The target is a cytoplasmic protein from Gammaproteobacteria.

Target sequence: MNRFFNELIDTHVKIEDWIGQGKGDLEALLSRFDRNFTMISINGHKLDYLTLEAFFQNNCGTKDGIKIVMDKMEILAEWSQGALVSYVERQILPHNIETLRHSTVLLTLEGDEVLWRHLHETPASE

Starting minibinder: GRRRYRGMSYAERVRAFYRAMREAFARLSRRVRSGEISRREAARALRRAIRSYGREYGFSRKQAEVLFLFLSILDPEYYEMLQ

Predicted structure:
């Protein structure tokens, strides 16, 4: 499997464990993100690395029962030092509550590590 | 009521605040849908709830507003009610 797709899957598994069950290592999760990381979240707010760190610190185990399903991962552009990847993220909560997001992420390479540089999320309909 | 819960960890206080806010949102949503209150009235009531529940669990106004923002990143409909 493509290393960028593996990174997307692995990180979302860690995020699900953290926000859903309060399990995992926050420092290890945060180390996947570039210190200059930014994102536009689904509600339109811009977050930087420090705000993302605070978000995880304040959402340890707060979404009990959440499952995160990745779909339609596609390399939009790839070069020697990174990739632009699109994907669909389905978040499933108890009682058949679901949300769907279109995401585009800029991933960069630093040696053998893949780092999240910028993420943009929008709400999606089916 | 407005006192911090004794013996609760920070994380437990955050979860209690989130729970209170989810319940308040659900109640306000039903009242808007039934026509009991307007969307503008619901927005005002939600803003008041952020401050009052924030105080109850020992959060400053700014802390409570940030926690509500984090809640709305996971559940965007909460932020939409303030619009």
């Amino acid at each position: 499997m493509n290393r960028f797709f593996n990174e997307l899957i692995d990180t979302h598994v860690k995020i699900e464990d953290w926000i859903g069950q309060g399990k995992g290592d926050l420092e290890a999760l945060l180390s996947r993100f570039d210190r200059n990381f930014t994102m536009i979240s689904i509600n339109g707010h811009k977050l930087d690395y420090l705000t993302l760190e605070a978000f995880f610190q304040n959402n340890c185990g707060t979404k009990d029962g959440i499952k995160i399903v990745m779909d339609k991962m596609e390399i939009l552009a790839e070069w020697s030092q990174g990739a632009l990847v699109s994907y669909v993220e389905r978040q499933i909560l108890p009682h058949n509550i679901e949300t769907l997001r279109h995401s585009t992420v800029l991933l960069t390479l630093e040696g053998d590590e893949v780092l999240w540089r910028h993420l943009h999320e929008t709400p999606a309909s089916e | 009521g407005r006192r911090r819960y004794r013996g609760m960890s920070y994380a437990e206080r955050v979860r209690a605040f989130y729970r209170a806010m989810r319940e308040a949102f659900a109640r306000l949503s039903r009242r808007v849908r039934s026509g009991e209150i307007s969307r503008r009235e619901a927005a005002r009531a939600l803003r008041r709830a952020i401050r009052s529940y924030g105080r109850e669990y020992g959060f400053s106004r700014k802390q409570a507003e940030v926690l509500f923002l984090f809640l709305s990143i996971l559940d965007p409909e909460y932020y939409e009610m303030l619009q």

All structures and binding effects described here were predicted by computer, not measured.

## Step 1: Tyr18Gln and Leu74Tyr

The binder's Tyr18 hydrogen-bonded to the backbone of target Asn58 and rested against Asn59 and Thr62, while its Leu74 contacted target Phe55 and Lys63. With both swapped, computed binding dropped sharply below that of the starting design, which remained the reference, the best design so far. No reliable complex was predicted, and neither swap could be blamed individually.

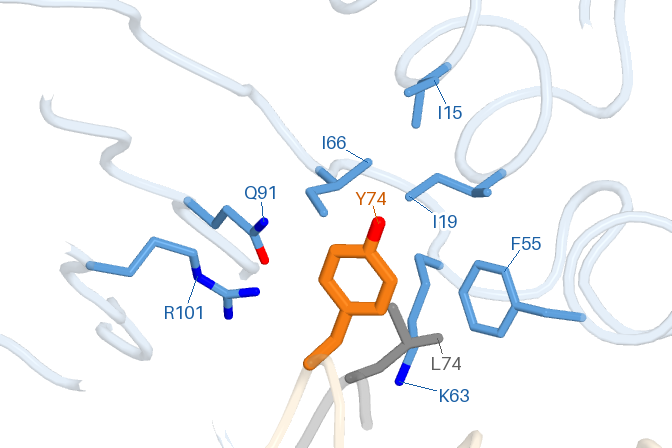
Leu74Tyr near target Ile19, Phe55 and Lys63, with the old side chain gray, the new one orange and target residues blue. The close-ups each come from a single predicted structure, whose polar contacts are dashed; the description keeps to bonds found in a majority of the models.

## Step 2: Leu67Ser and Ile73Lys

In the binder's third helix, Leu67 touched target Asn58. Ile73 lay against target Ser41, Leu47 and Phe55, its backbone hydrogen-bonded to Arg101. Computed binding went far down, and the binder's placement became uncertain. Burying a charged lysine against leucine and phenylalanine may have been costly, as may shortening residue 67.

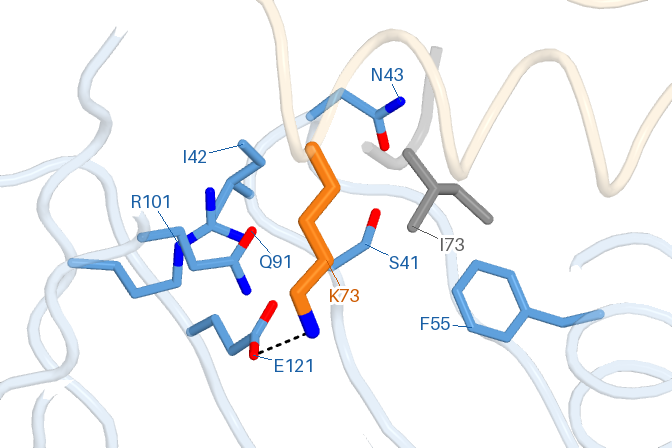
Ile73Lys with target Ser41, Phe55 and Arg101.

## Step 3: Val14Ile and Pro76Thr

Val14, in the binder's first helix, grazed target Asn58, and Pro76, in the fourth, sat against target Ile42. The pair lowered computed binding. There was no dependable structure to show why.

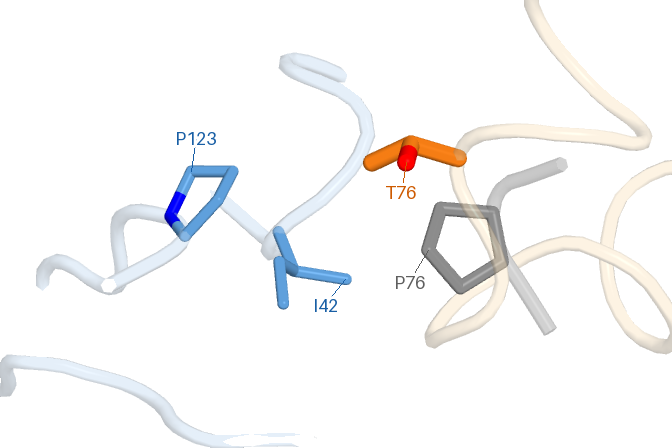
Pro76Thr overlaid on the reference pose, beside target Ile42 and Pro123.

## Step 4: Tyr18Thr and Ile73Asn

Small polar side chains replaced the binder's ring beside target Asn59 and Thr62 and its isoleucine on target Leu47 and Phe55. A steep fall in computed binding followed. The new contacts were uncertain, but both swaps plausibly gave up useful packing surface.

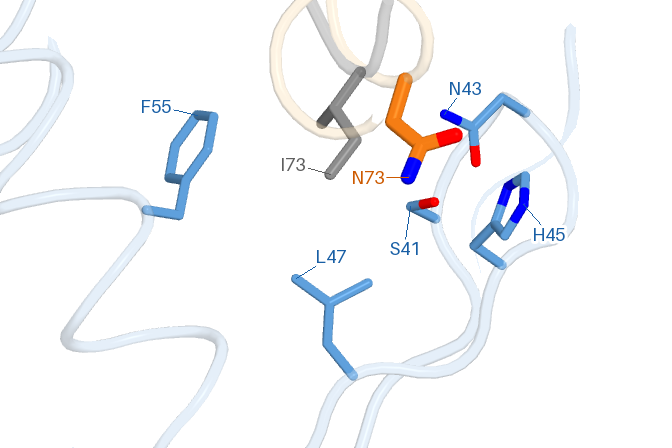
Ile73Asn overlaid on the reference pose, with target Ser41, Leu47 and Phe55.

## Step 5: Tyr18Trp and Ile73Met

The same binder positions, facing target Thr62 and Phe55 respectively, now stayed aromatic and hydrophobic. Computed binding went down heavily, with no trustworthy docking arrangement. Tryptophan is bulkier than tyrosine and lacks its hydroxyl, which may have mattered, although this step did not separate the swaps.

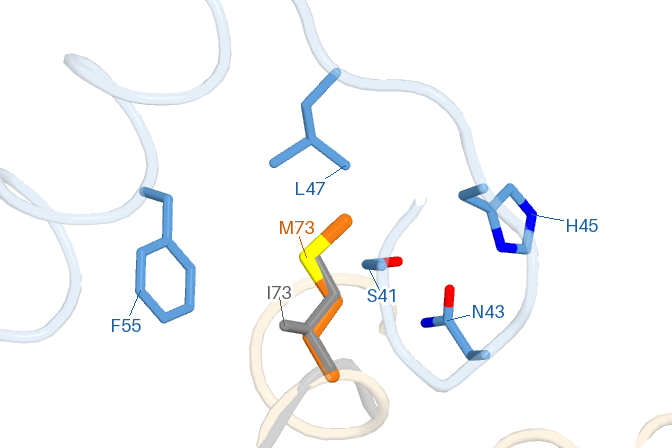
Ile73Met superimposed on the reference pose, near target Ser41, Leu47 and Phe55.

## Step 6: Tyr10Glu and Leu74Ile

The binder's Tyr10 hydrogen-bonded to target Asn58, and its Leu74 leaned on target Phe55 and Lys63. Computed binding declined, and the complex could not be modelled reliably. Glutamate may have missed the hydrogen bond, or isoleucine, which branches nearer the backbone than leucine, may have fitted less well.

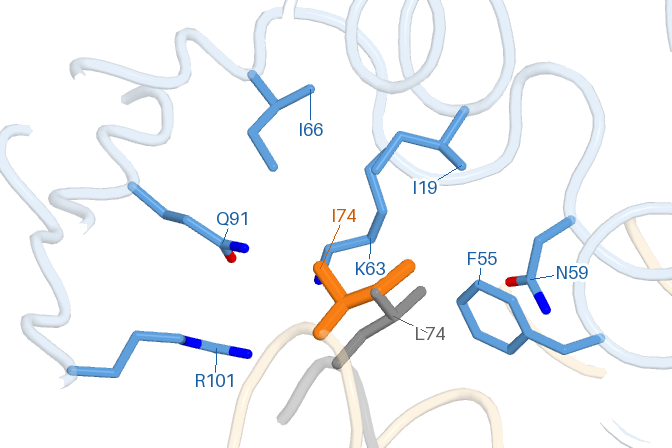
Leu74Ile among target Ile19, Phe55 and Lys63.

## Step 7: Ser72His

This lone swap replaced a binder serine that hydrogen-bonded to target Asn43. It sent computed binding far down. No clear binding geometry emerged, but a reasonable inference is that a histidine ring was too large for a site suited to a small hydroxyl.

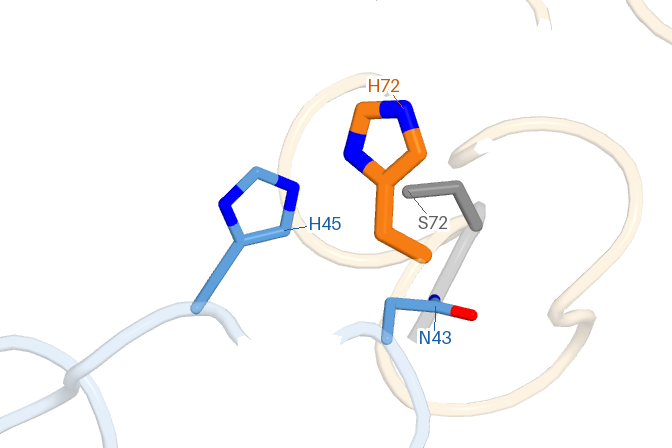
Ser72His beside target Asn43 and His45.

## Step 8: Phe70Tyr and Ile73Arg

The binder's Phe70 covered target Ala54, Phe55 and Asn58, sharing Phe55 with binder Ile73. Computed binding fell steeply, leaving the pose in doubt. Adding a hydroxyl and a charge to this largely nonpolar patch probably hurt, since polar groups need partners to replace the water they shed.

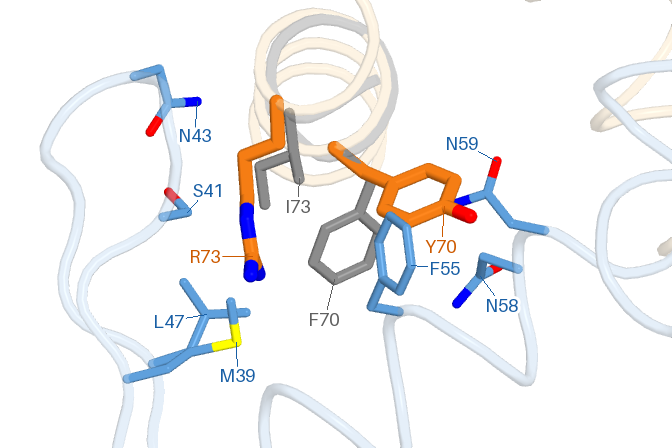
Phe70Tyr and Ile73Arg overlaid on the reference pose, with target Leu47, Phe55 and Asn58.

## Step 9: Val14Ile

One swap from step 3 returned alone, adding a carbon to the binder valine that brushed target Asn58. Computed binding went down by a wide margin. With no credible model of the complex, the contacts did not explain so large an effect.

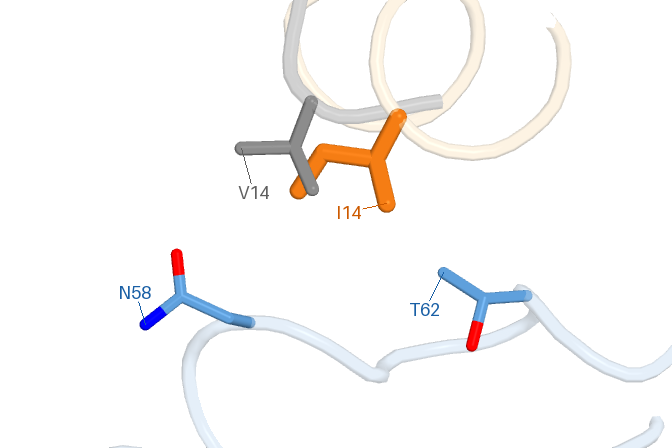
Val14Ile near target Asn58 and Thr62.

## Step 10: Ile73Met and Asp75Leu

The binder's Ile73 sat on target Leu47 and Phe55, and its loop residue Asp75 formed a salt bridge with target Lys63. Swapping both reduced computed binding. The new arrangement was unresolved, though trading the charge pair for a bulky nonpolar side chain was one possible cause.

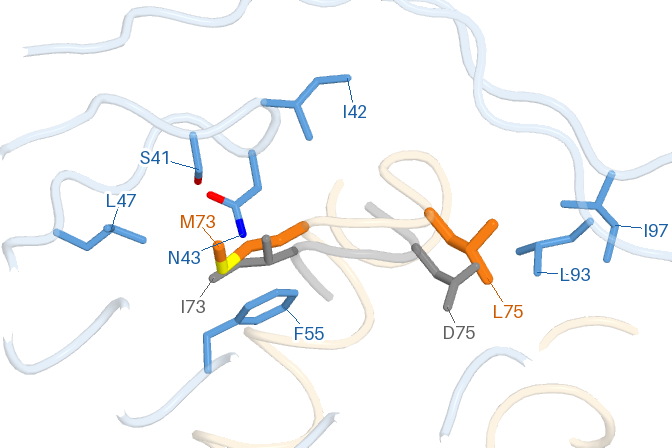
Ile73Met and Asp75Leu with target Leu47, Phe55, Leu93 and Ile97.

## Step 11: Tyr18His and Tyr79Thr

Two binder tyrosines were replaced: Tyr18, bonded to the backbone of target Asn58, and Tyr79, resting on target His45. The result was a large drop in computed binding and no well-defined complex. The smaller side chains may have failed to reach those partners.

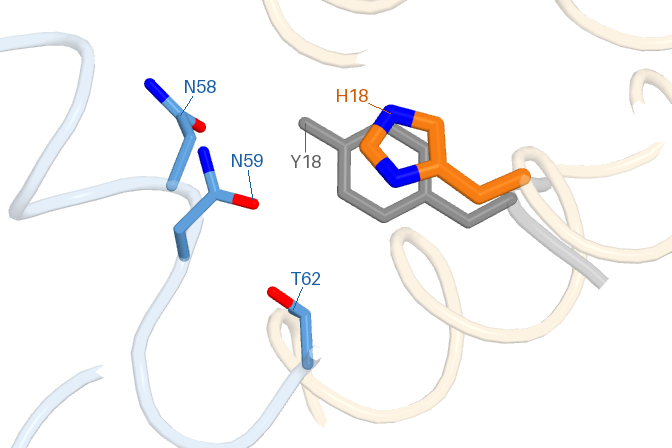
Tyr18His beside target Asn58, Asn59 and Thr62.

## Step 12: Leu69Met

Leu69, in the binder's third helix, lay against target His45. With methionine there, computed binding went up, and this variant became the reference. Met69 kept the His45 contact, while binder Tyr10 gained packing against target Asn58. The flexible, unbranched side chain may have settled more easily on the histidine ring.

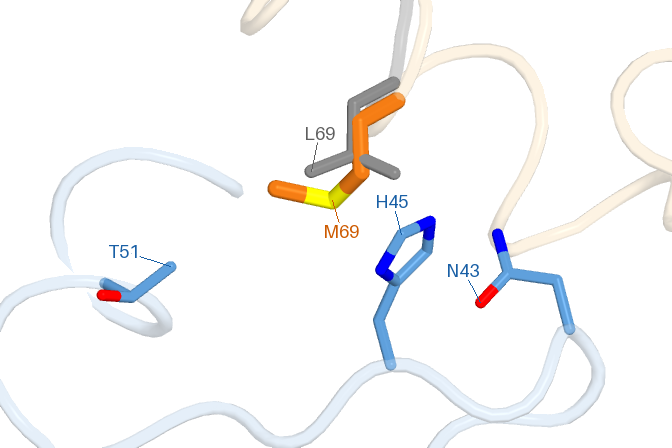
Leu69Met with target Asn43, His45 and Thr51.

## Step 13: Arg22Asp and Ile73Met

In the new reference, binder Arg22 hydrogen-bonded to the backbone of target Thr62 but sat near Lys63, another positive charge. Binder Ile73 touched target Ser41, Leu47 and Phe55. Computed binding rose, and both swaps were carried forward.

Asp22 made only marginal contact with target Lys63. Met73 kept the isoleucine's partners and restored the backbone hydrogen bond to target Arg101 seen at the start. Because Ile73Met had accompanied losses in steps 5 and 10, relief of charge repulsion is an appealing explanation, but neither swap was tested alone.

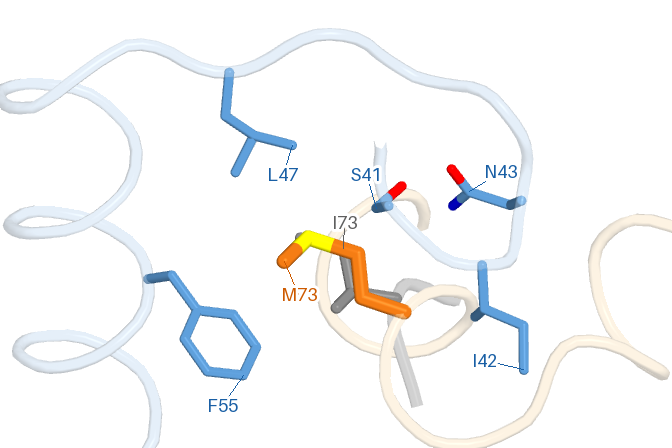
Ile73Met among target Ser41, Leu47 and Phe55.

## Step 14: Tyr18Lys and Met73Ile

Binder Tyr18 now hydrogen-bonded to target Asn59 and the Asn58 backbone, and touched Thr62. Its swap came with a return to isoleucine at position 73, over target Leu47 and Phe55. Computed binding sank far below the reference.

Lys18 still touched target Thr62, but lost the hydrogen bonds and brought positive charge near Lys63. Ile73 kept its packing without the bond to target Arg101, and binder Leu74 gained contact with target Asn59. Lost bonds and renewed repulsion probably outweighed that gain.

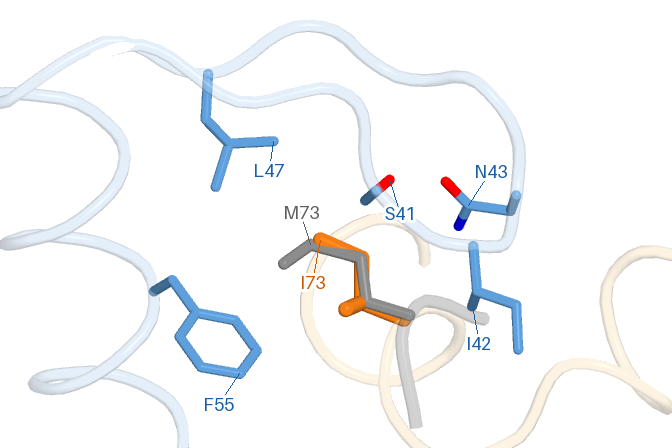
Met73Ile with target Ser41, Leu47 and Phe55.

## Step 15: Phe70Tyr and Met73Leu

The binder's Phe70 and Met73 both met target Phe55, the first also reaching Ala54 and Asn58, the second Ser41 and Leu47. These swaps took computed binding sharply down.

The binder adopted a different pose. Its Tyr70 hydrogen-bonded to target Gln91 and Arg101 and touched Leu93, while its Leu73 lay on target Ile19 and Phe55. The added hydroxyl may have favored polar partners away from the original patch, consistent with step 8, though position 73 changed both times.

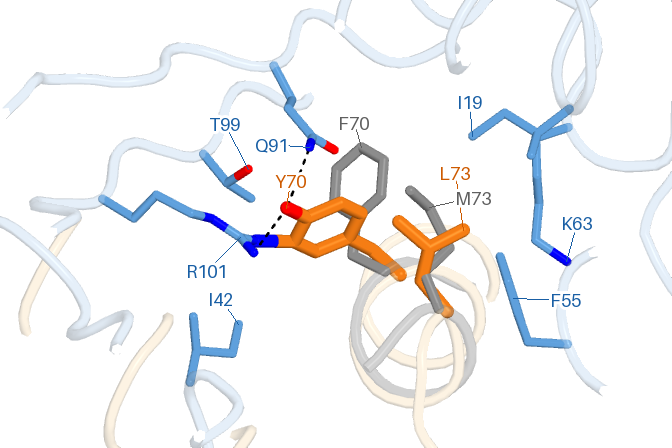
Phe70Tyr and Met73Leu, with the old binder overlaid on the new pose, near target Phe55, Gln91 and Arg101.

## Step 16: Ala11Gln and Asp75Ala

Binder Ala11 had no consistent target contact, and Asp75 by now only skimmed target Ile97 and Thr99, without its earlier salt bridge. Computed binding increased, making this the new reference.

Gln11 reached the backbone of target Gln57 with a hydrogen bond, and Ala75 lightly brushed target Leu93 and Ile97. The backbone of binder Ser72 also gained a bond to target Asn43. The added bonds, the removal of an unpaired charge, or both may have helped.

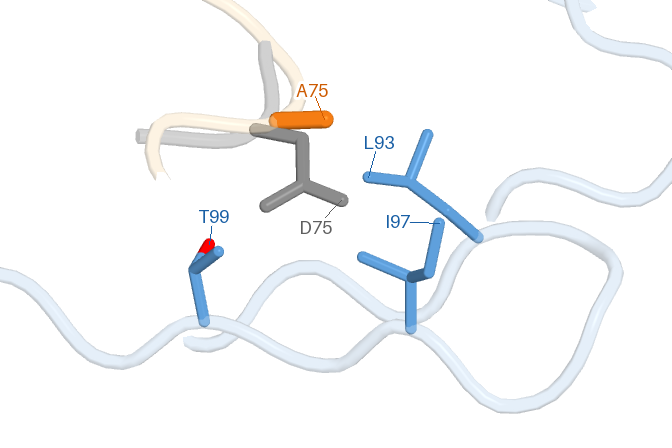
Asp75Ala near target Leu93, Ile97 and Thr99.

## Step 17: Leu74Asn and Pro76Leu

Binder Leu74 nestled against target Ile19, Phe55 and Lys63, its backbone bonded to Arg101, while binder Pro76 contacted target Ile42 and Thr99. Computed binding plunged, and no convincing pose remained. Asparagine likely suited the nonpolar site poorly, and losing proline's rigid ring may have altered the fourth helix.

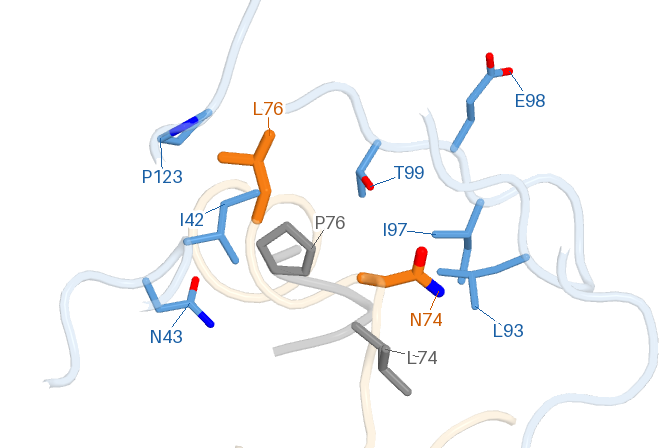
Leu74Asn and Pro76Leu overlaid on the reference pose, with target Ile42, Leu93 and Thr99.

## Step 18: Val14Ile

This swap was repeated in the updated reference, where binder Val14 still only grazed target Asn58. Computed binding went down, so valine stayed. Ile14 pressed against Asn58 while binder Tyr10 lost its packing there, suggesting that the larger side chain displaced a more useful contact.

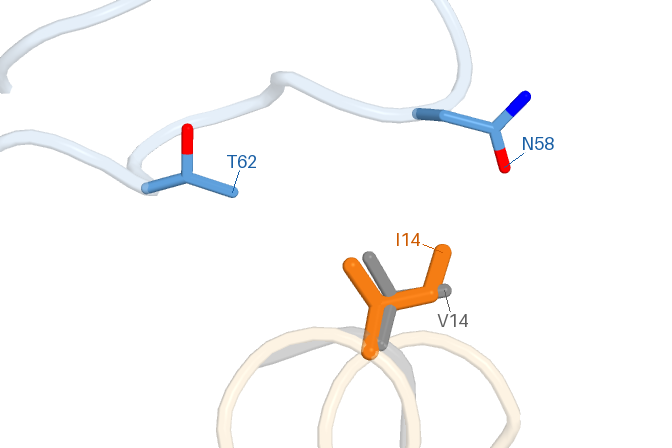
Val14Ile beside target Asn58 and Thr62.

## The final design and what the predictions favor

The best design came from step 16 and carried Ala11Gln, Arg22Asp, Leu69Met, Ile73Met and Asp75Ala. Its computed binding was far above that of the start. In its confidently predicted interface, binder Asp22 formed a salt bridge with target Lys63, and binder Arg15 hydrogen-bonded to the backbone of target Cys60.

Final sequence: GRRRYRGMSYQERVRAFYRAMDEAFARLSRRVRSGEISRREAARALRRAIRSYGREYGFSRKQAEVLFMFLSMLAPEYYEMLQ

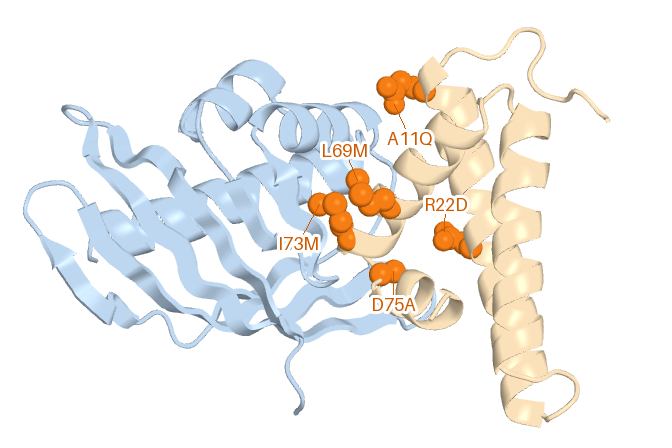
The whole final complex, with the target pale blue, the binder pale orange and side chains that differ from the start as orange spheres.

The predictions favor a hydrophobic center, with binder Phe70, Met73 and Leu74 gathered around target Phe55 and reaching Ala54, Leu47 and Ile19. Beside it, they favor flexible Met69 and aromatic Tyr79 on target His45, small polar Ser72 at target Asn43, and compact Pro76 on target Ile42.

Along the binder's first helix, they favor hydrogen-bonding side chains at positions 10, 11 and 15 facing target Asn58, Gln57 and Cys60, tyrosine at 18 against target Thr62, and an acidic residue at 22 near target Lys63.

They disfavor polar or charged side chains in the hydrophobic center, positive charge near target Lys63, replacement of binder Tyr18, and extra bulk at binder positions 14 and 72. Only Val14Ile, Leu69Met and Ser72His were tested alone, so the other preferences rest on paired swaps and modelled contacts.